The target was a type II toxin-antitoxin system RelE/ParE family toxin from Selenomonas.

Target sequence: MDIVYKNKNVESVCVDYRVAKRRYNSKIAEKLFAALELIRNAESIKDVALYPPFHFHALKGDWNGFFAIDLGRRLGYRLIVRPKRGGNYVTAAEVFSASAVEIIVIQIEEVSNHYE

Starting nanobody binder, numbered sequentially along its chain: QVQLQESGGGLVQAGGSLRLSCAASRSIDSIDVTNWYRQPPGMQRELVATIFSRGLTFYADSVKGRFTISRDRARNTVYLQMNSLKPEDTGVYYCNAVEIDEDEDEVIDYWGQGTQVTVSS

Predicted starting complex, target first:
Amino acid sequence: MDIVYKNKNVESVCVDYRVAKRRYNSKIAEKLFAALELIRNAESIKDVALYPPFHFHALKGDWNGFFAIDLGRRLGYRLIVRPKRGGNYVTAAEVFSASAVEIIVIQIEEVSNHYE
Amino acid sequence: QVQLQESGGGLVQAGGSLRLSCAASRSIDSIDVTNWYRQPPGMQRELVATIFSRGLTFYADSVKGRFTISRDRARNTVYLQMNSLKPEDTGVYYCNAVEIDEDEDEVIDYWGQGTQVTVSS
């Protein structure tokens, strides 16, 4: 998939292992970069959604249209993302459908330690 | 629904090899992701290897370079080739298939019954 970033701060964490390691720790940085590598090699959001260690799911409420990827269950961190199609954000219904194969761009929103 | 049947487990000496098979009741081209998990004695089930329908593969660090996941479309079967086996590879190995549930906007999975692998020192 093509990875885009919400802003330069998110980008710096996701493209430089040393920045991620300094901001978080070596274990979180390793999981983040492993997740980004899988996402980069994925053909569409379908591969991301179906990779079991990610526990990929749609967020609810004020986070409607956002999705979470686990960065290690005991580490307490998630990667928050917004899949895109033709420059537009997509719904959970589009992600969890046959249309998933057409969703080839993913925006990284944040690396979060908030669990809900 | 997908039914999965594992085979090929058994007792093997350390350094030996086994090949596990997972036969699917549906075409493996229609199954988006197939996984092998294992459950060591007294431990939680852990992911060992993943294969996507398009051939992309992933491995747990503990098995990289020793295990290979593959598929045979003609036989409708996913394999786990296990080489250089160690006592710590002992456990019940499960085949798992994952697909999208469009009605619930979520993923669902299916499990086989498991096959025992025992590696003696």

All structures and changes in binding were computed predictions, not laboratory measurements.

## Candidate 1: CDR1 and CDR2

Predicted binding placed Asp32Asn + Asn35Ala + Phe52Tyr far below the starting design, which remained the template for further edits. Binder Asp32 had formed a salt bridge with target Lys46, binder Asn35 had touched target Pro52, and binder Phe52 had rested against target Asp47 and Tyr51. The variant could not be positioned reliably on the target. Losing the negative charge was a plausible cause, although the shortened side chain or added hydroxyl might also have mattered.

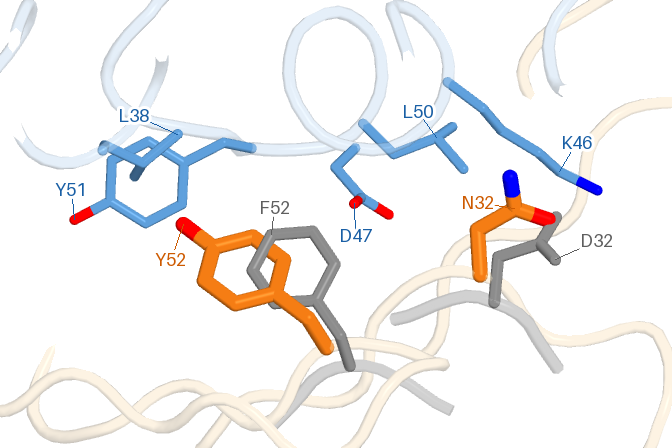
Phe52Tyr and Asp32Asn overlaid on the template's pose near target Lys46, Asp47 and Tyr51, with old side chains gray, new ones orange and target residues blue. Only one of the repeated predictions is pictured each time, with dashes for its possible hydrogen bonds; the description keeps to bonds found in a majority of the models.

## Candidate 2: CDR2

Modelled binding strength for Arg54His + Leu56Met seemed higher than for the template. Binder Arg54 had made a salt bridge with target Glu43; histidine stayed against that residue and added a hydrogen bond to target Asp47. Binder Met56 kept leucine's contact with target Asn41 and also reached Asp47. The new contacts may have outweighed the lost ion pair. This candidate became the template.

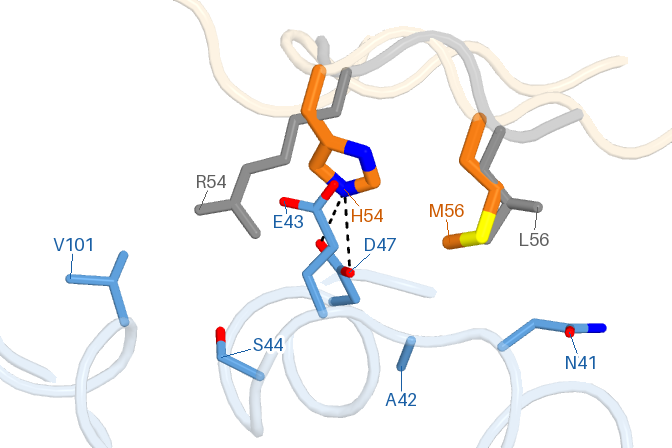
Arg54His and Leu56Met beside target Asn41, Glu43 and Asp47.

## Candidate 3: CDR2 and CDR3

Set against the template, Phe52Met + Ile100Tyr + Asp101Tyr was far inferior in predicted binding and was dropped. The binder gave up the aromatic ring beside target Tyr51. It also put large rings in place of its Ile100, which had met target Leu50 and Phe96, and its Asp101, which had only grazed that phenylalanine. No dependable complex emerged to distinguish the cost of a lost ring from possible crowding.

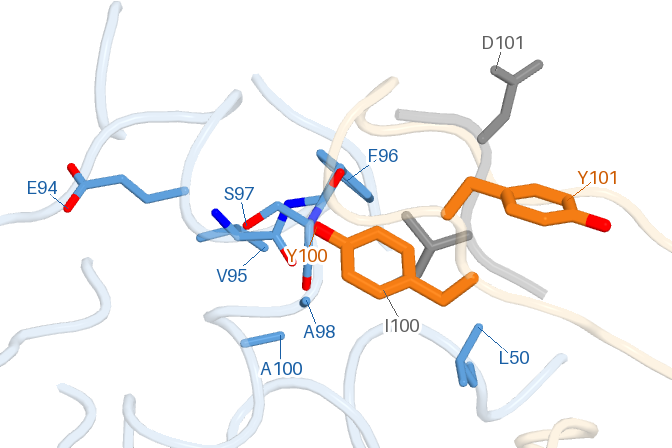
Ile100Tyr and Asp101Tyr superimposed on the template's pose near target Leu50, Phe96 and Ser97.

## Candidate 4: CDR2 and CDR3

The Ser53Arg + Phe58Ala + Glu102Thr variant gained predicted affinity and became the template. Binder Ala58 still touched target Tyr51 but no longer reached target Leu38, which binder Phe52 and Met56 now contacted instead. Binder Thr102 met target Ala98, where glutamate had met Ser97, and binder Asp61 gained a salt bridge to target Lys31.

Removing the ring may have let CDR2 settle differently. There were apparent costs: binder His54 and Met56 no longer nestled against target Asp47, and binder Arg53 brought a positive charge near target Lys46, where serine had made no lasting contact. No single edit could be credited.

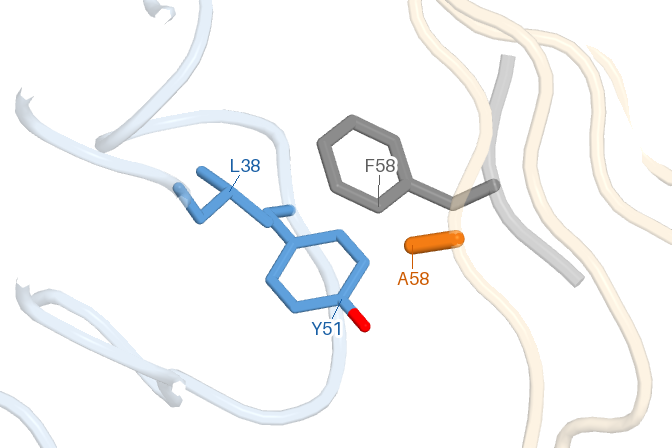
Phe58Ala with target Leu38 and Tyr51.

## Candidate 5: all three CDRs

The takeaway for Asn35Phe + Phe52Leu + Ile100Leu was that predicted binding deteriorated sharply, so the template stood. Binder Asn35 had brushed target Pro52, binder Phe52 had spanned target Leu38, Asp47 and Tyr51, and binder Ile100 had met target Lys46, Leu50, Phe96 and Ser97. Leucine lacks phenylalanine's broad, flat face, which may have mattered at binder position 52, but the variant's placement was too uncertain to tell.

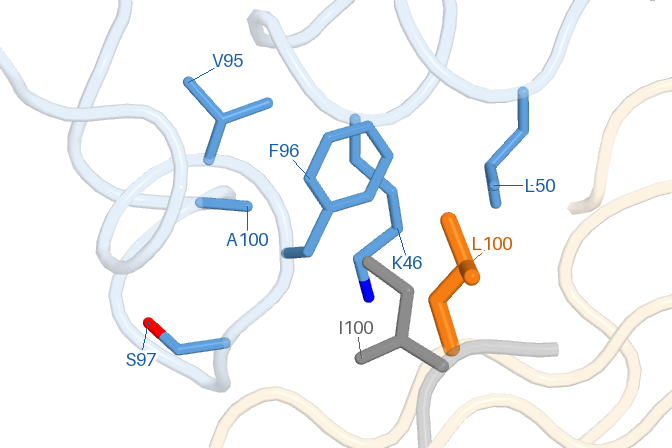
Ile100Leu overlaid on the template's pose among target Lys46, Leu50, Phe96 and Ser97.

## Candidate 6: CDR3

The binding prediction put Val98Tyr + Asp105Asn below the template, and neither edit was kept. Binder Val98 had leaned on target Leu50, whereas tyrosine met target Pro52 instead. Binder residue 105 switched from target Ser97 to Phe96, and binder Phe52 lost target Leu38. The large ring may have been a poor replacement for a compact hydrophobic contact with the target's Leu50.

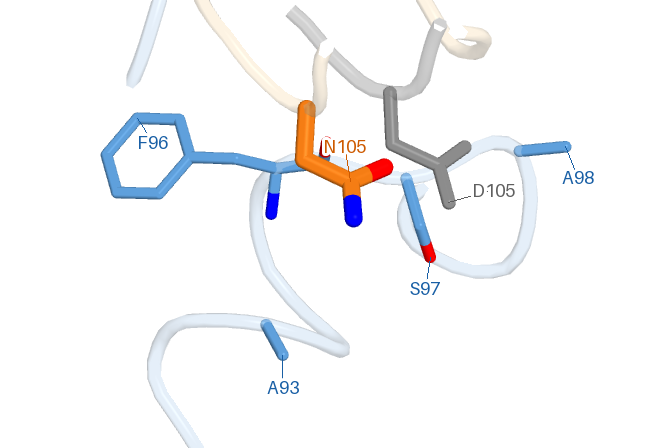
Asp105Asn near target Ala93, Phe96 and Ser97.

## Candidate 7: CDR3

Computed binding strength for Val98Ile + Ile100Leu appeared higher than for the template, and both edits were carried forward. Binder Ile98, one carbon larger than valine, kept the contact with target Leu50. Binder Leu100 let go of that residue while retaining target Lys46, Phe96 and Ser97, and the salt bridge from binder Asp61 to target Lys31 disappeared.

These contacts did not explain the gain, though a better fit between hydrophobic shapes was possible. Ile100Leu had also appeared in candidate 5, so that setback probably involved its companion edits.

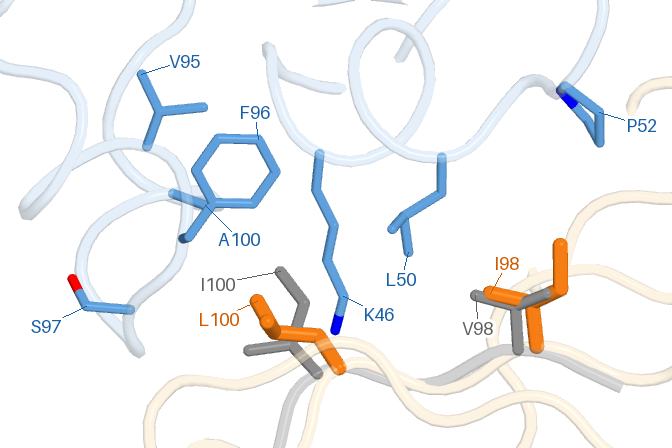
Ile100Leu and Val98Ile with target Lys46, Leu50, Pro52 and Phe96.

## Candidate 8: all three CDRs

Compared with the template, Asp32Glu + Arg53Phe + Val107Tyr showed greatly inferior predicted binding and was discarded. Binder Asp32 had paired with target Lys46, binder Arg53 had sat near the same lysine, and binder Val107 had touched target Leu50 and Phe96. The variant had no trustworthy binding arrangement. Any relief of charge repulsion was apparently outweighed, perhaps by the longer acid or the new rings.

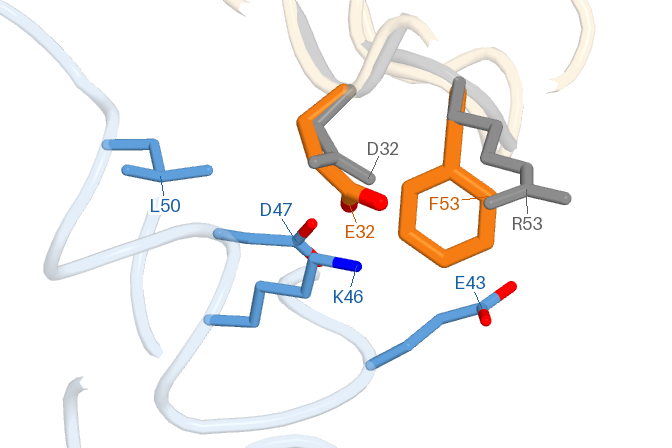
Asp32Glu and Arg53Phe laid over the template's pose near target Glu43, Lys46 and Leu50.

## Candidate 9: CDR1 and CDR2

The Asp32Glu + Val33Thr + Met56Trp variant lost much of its predicted affinity, leaving the template unchanged. Threonine introduced a hydroxyl where binder Val33 had met the nonpolar target Leu50. Tryptophan added rigid bulk where binder Met56 had lain along target Leu38, Asn41 and Ala42. The new contacts could not be established. Glutamate at binder position 32 had now accompanied two setbacks, hinting that length mattered as well as charge.

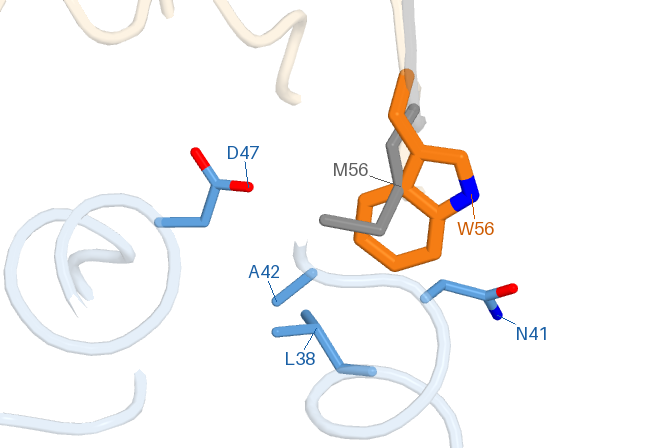
Met56Trp with target Leu38, Asn41, Ala42 and Asp47.

## Candidate 10: CDR1 and CDR3

For Asp32Trp + Leu100His + Asp105Thr, the upshot was a steep fall in modelled binding, and the template was retained. Binder Trp32 kept contact with target Lys46 and Leu50, reached target Val101 and hydrogen-bonded to target Asp47, but could not preserve the salt bridge. Binder His100 held only target Lys46, losing Phe96 and Ser97. Binder residue 105 moved from target Ser97 to Phe96, and binder Val107 lost target Leu50. Tryptophan's extra contacts apparently could not offset the missing ion pair and disturbed CDR3 packing.

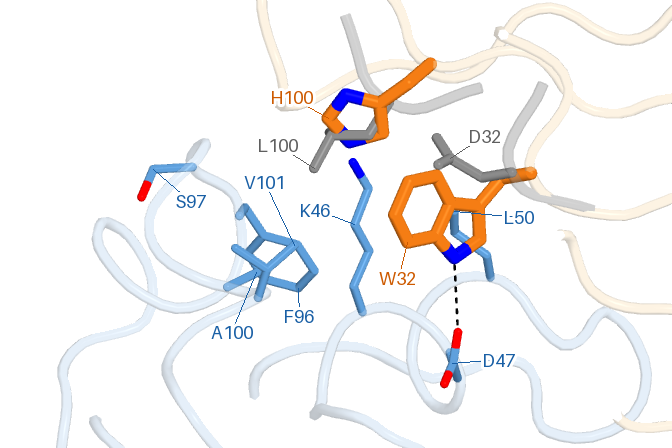
Leu100His and Asp32Trp among target Lys46, Asp47, Leu50 and Phe96.

## Candidate 11: CDR2 and CDR3

Computed binding placed His54Gly + Met56Leu + Asp105Gly above the template, which it replaced. Binder Gly54 only skimmed target Glu43, against which histidine had rested. The restored binder Leu56 kept target Asn41 but lost Leu38 and Ala42. Binder Gly105 gave up target Ser97 and lightly touched Phe96, while binder Thr102 took over contact with that serine from binder Leu100.

The mostly reduced contacts did not account for the improvement. Glycine permits backbone angles that other residues disfavor, so the loops may have become less strained.

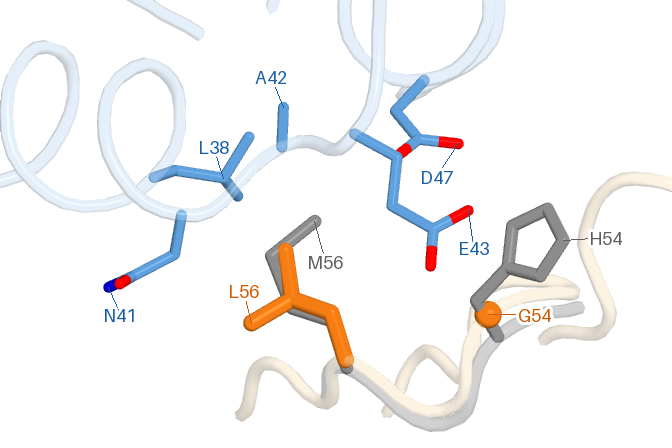
Met56Leu and His54Gly beside target Leu38, Asn41 and Glu43.

## Candidate 12: CDR3

Expected binding strength for Ile98Lys + Gly105Asp + Val107Phe was far lower than for the template, so the edits were set aside. Binder Ile98 had touched target Leu50 and Pro52; lysine kept only the proline. Binder Phe107 retained valine's partners and added target Ala49, while binder Asp105 made only glancing contacts. Placing a charge against a hydrophobic patch was a likely cost, though the larger ring could also have contributed.

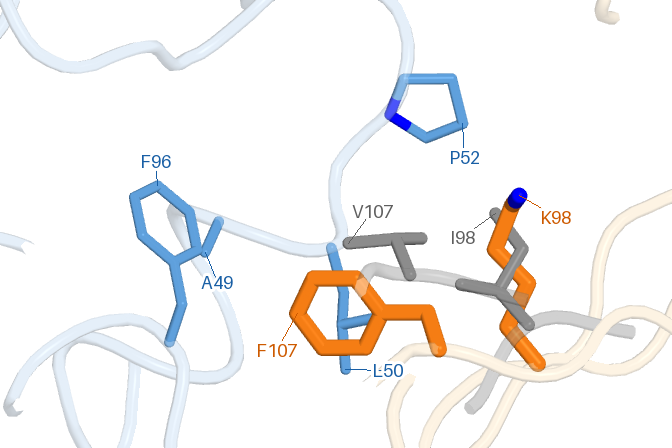
Val107Phe and Ile98Lys with target Ala49, Leu50, Pro52 and Phe96.

## Candidate 13: CDR1 and CDR2

Weighed against the template, Val33Trp + Ala58Tyr was far inferior in computed binding and was not adopted. Binder Val33 had sat against target Leu50, and binder Ala58 against target Tyr51. Both small side chains became large aromatics. Crowding was a reasonable inference, but there was no reliable bound structure to confirm it.

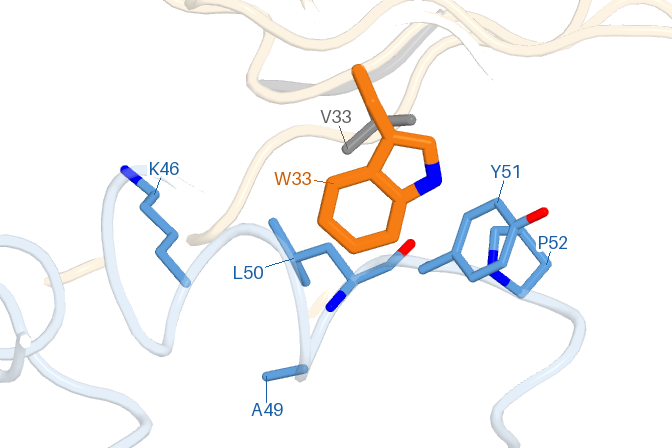
Val33Trp superimposed on the template's pose near target Lys46, Leu50 and Tyr51.

## Candidate 14: CDR2 and CDR3

The Ala58Phe + Leu100Tyr variant suffered a large loss of predicted affinity, and the template stayed. Binder Phe58 reached target Glu37 and Leu38 as well as Tyr51. Binder Tyr100 left target Lys46 and lay against target Leu50, Phe96 and Ser97, hydrogen-bonding to the backbone of the last two. However, binder Ile98 lost target Leu50, and binder Val107 lost target Phe96. The larger residues may have gained their contacts at the expense of better packing elsewhere.

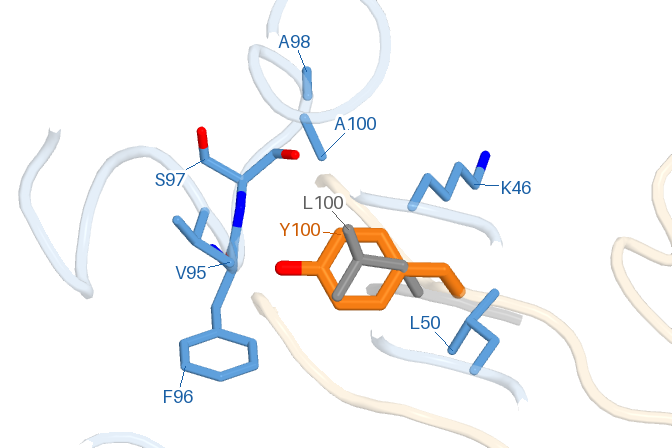
Leu100Tyr among target Lys46, Leu50, Phe96 and Ser97.

## Candidate 15: all three CDRs

The verdict on Asp32Ser + Phe52Tyr + Gly105Thr was that predicted binding worsened greatly, and nothing was carried forward. Serine removed the charge that had paired with target Lys46, tyrosine added a hydroxyl near target Leu38, Asp47 and Tyr51, and threonine replaced a flexible residue beside target Phe96. As with candidate 1, which also combined a neutral residue 32 with Tyr52 in the binder, no convincing complex was found, so the cause stayed unresolved.

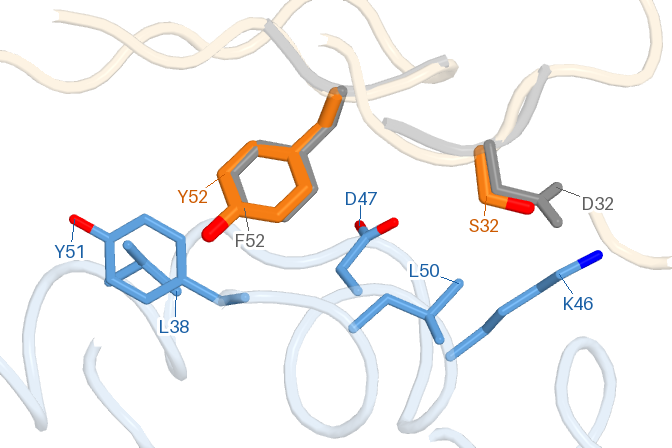
Phe52Tyr and Asp32Ser overlaid on the template's pose near target Leu38, Lys46, Asp47 and Tyr51.

## Candidate 16: CDR1 and CDR3

Modelled binding ranked Asn35Phe + Asp101Phe below the template, which was kept. Binder Phe35 touched target Pro52, as asparagine had, while binder Phe101 lost even aspartate's faint contact with target Phe96. Binder Ile98 came away from target Leu50 and Pro52, perhaps displaced by the ring at binder position 35. Contact with target Leu38 passed from binder Phe52 to Leu56. The salt bridge between binder Asp61 and target Lys31 returned, apparently without compensating.

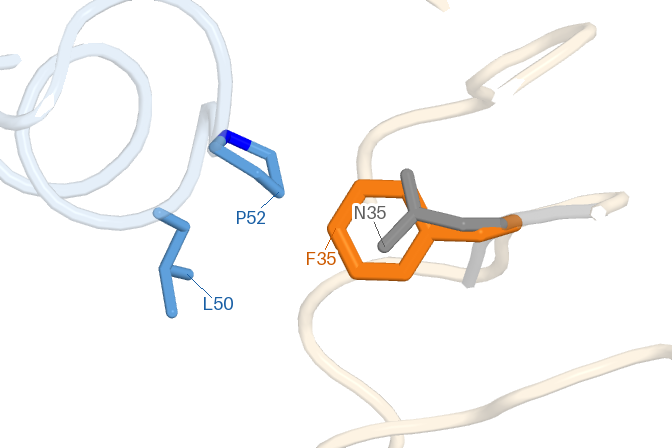
Asn35Phe beside target Leu50 and Pro52.

## Candidate 17: CDR2 and CDR3

Predicted binding strength for Thr50Ser + Ile98Leu + Gly105Glu seemed much lower than for the template, and the candidate was rejected. Lacking threonine's methyl group, binder Ser50 only grazed target Tyr51. Binder Leu98 kept target Pro52 but lost Leu50. Binder Glu105 reached target Ala93 and Phe96, yet binder Val107 lost that phenylalanine and binder Phe52 lost target Leu38. Even conservative changes in size and branching may have loosened the fit, although their effect was not separated from the glutamate's.

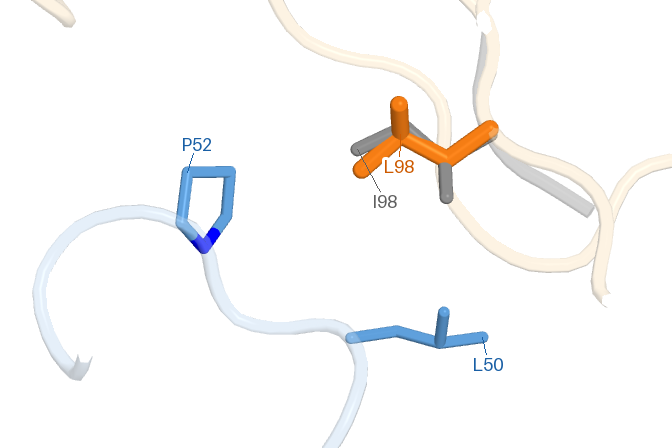
Ile98Leu with target Leu50 and Pro52.

## What the predictions favored

Candidate 11 was the best design overall, with predicted binding far better than at the start. Its net edits were Ser53Arg + Arg54Gly + Phe58Ala + Val98Ile + Ile100Leu + Glu102Thr + Asp105Gly, and its interface was modelled with confidence.

Final sequence: QVQLQESGGGLVQAGGSLRLSCAASRSIDSIDVTNWYRQPPGMQRELVATIFRGGLTAYADSVKGRFTISRDRARNTVYLQMNSLKPEDTGVYYCNAIELDTDEGEVIDYWGQGTQVTVSS

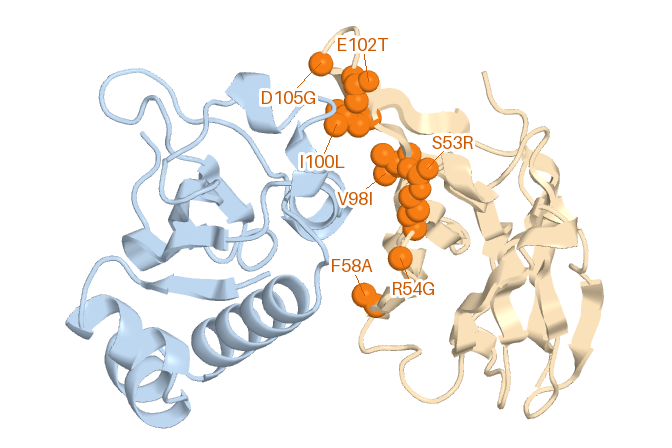
The whole final complex, with the target pale blue, the binder pale orange and side chains that differ from the start as orange spheres.

The predictions favored compact aliphatic side chains around target Leu50, Pro52 and Phe96, supplied by binder Val33, Ile98, Leu100 and Val107. At binder position 98, the beta-branched valine and isoleucine reached target Leu50, whereas tyrosine, lysine and leucine did not.

Beside this patch, they favored a short acid, binder Asp32, paired with target Lys46, and a plain aromatic ring, binder Phe52, against target Leu38, Asp47 and Tyr51. Every candidate that altered either fared far worse, though always with other edits present. Binder Thr50 and Ala58 also met target Tyr51, while binder Asn35 and Leu47 covered target Pro52 and Pro53. Glycine sufficed at binder positions 54 and 105.

The predictions argued against large rings at binder positions 33, 35, 58, 98, 100 and 107, and against charge at position 98. Because edits always came in groups, these were trends rather than isolated effects. Overall, preserving the binder's close hydrophobic fit and its salt bridge to target Lys46 appeared to matter more than adding contacts.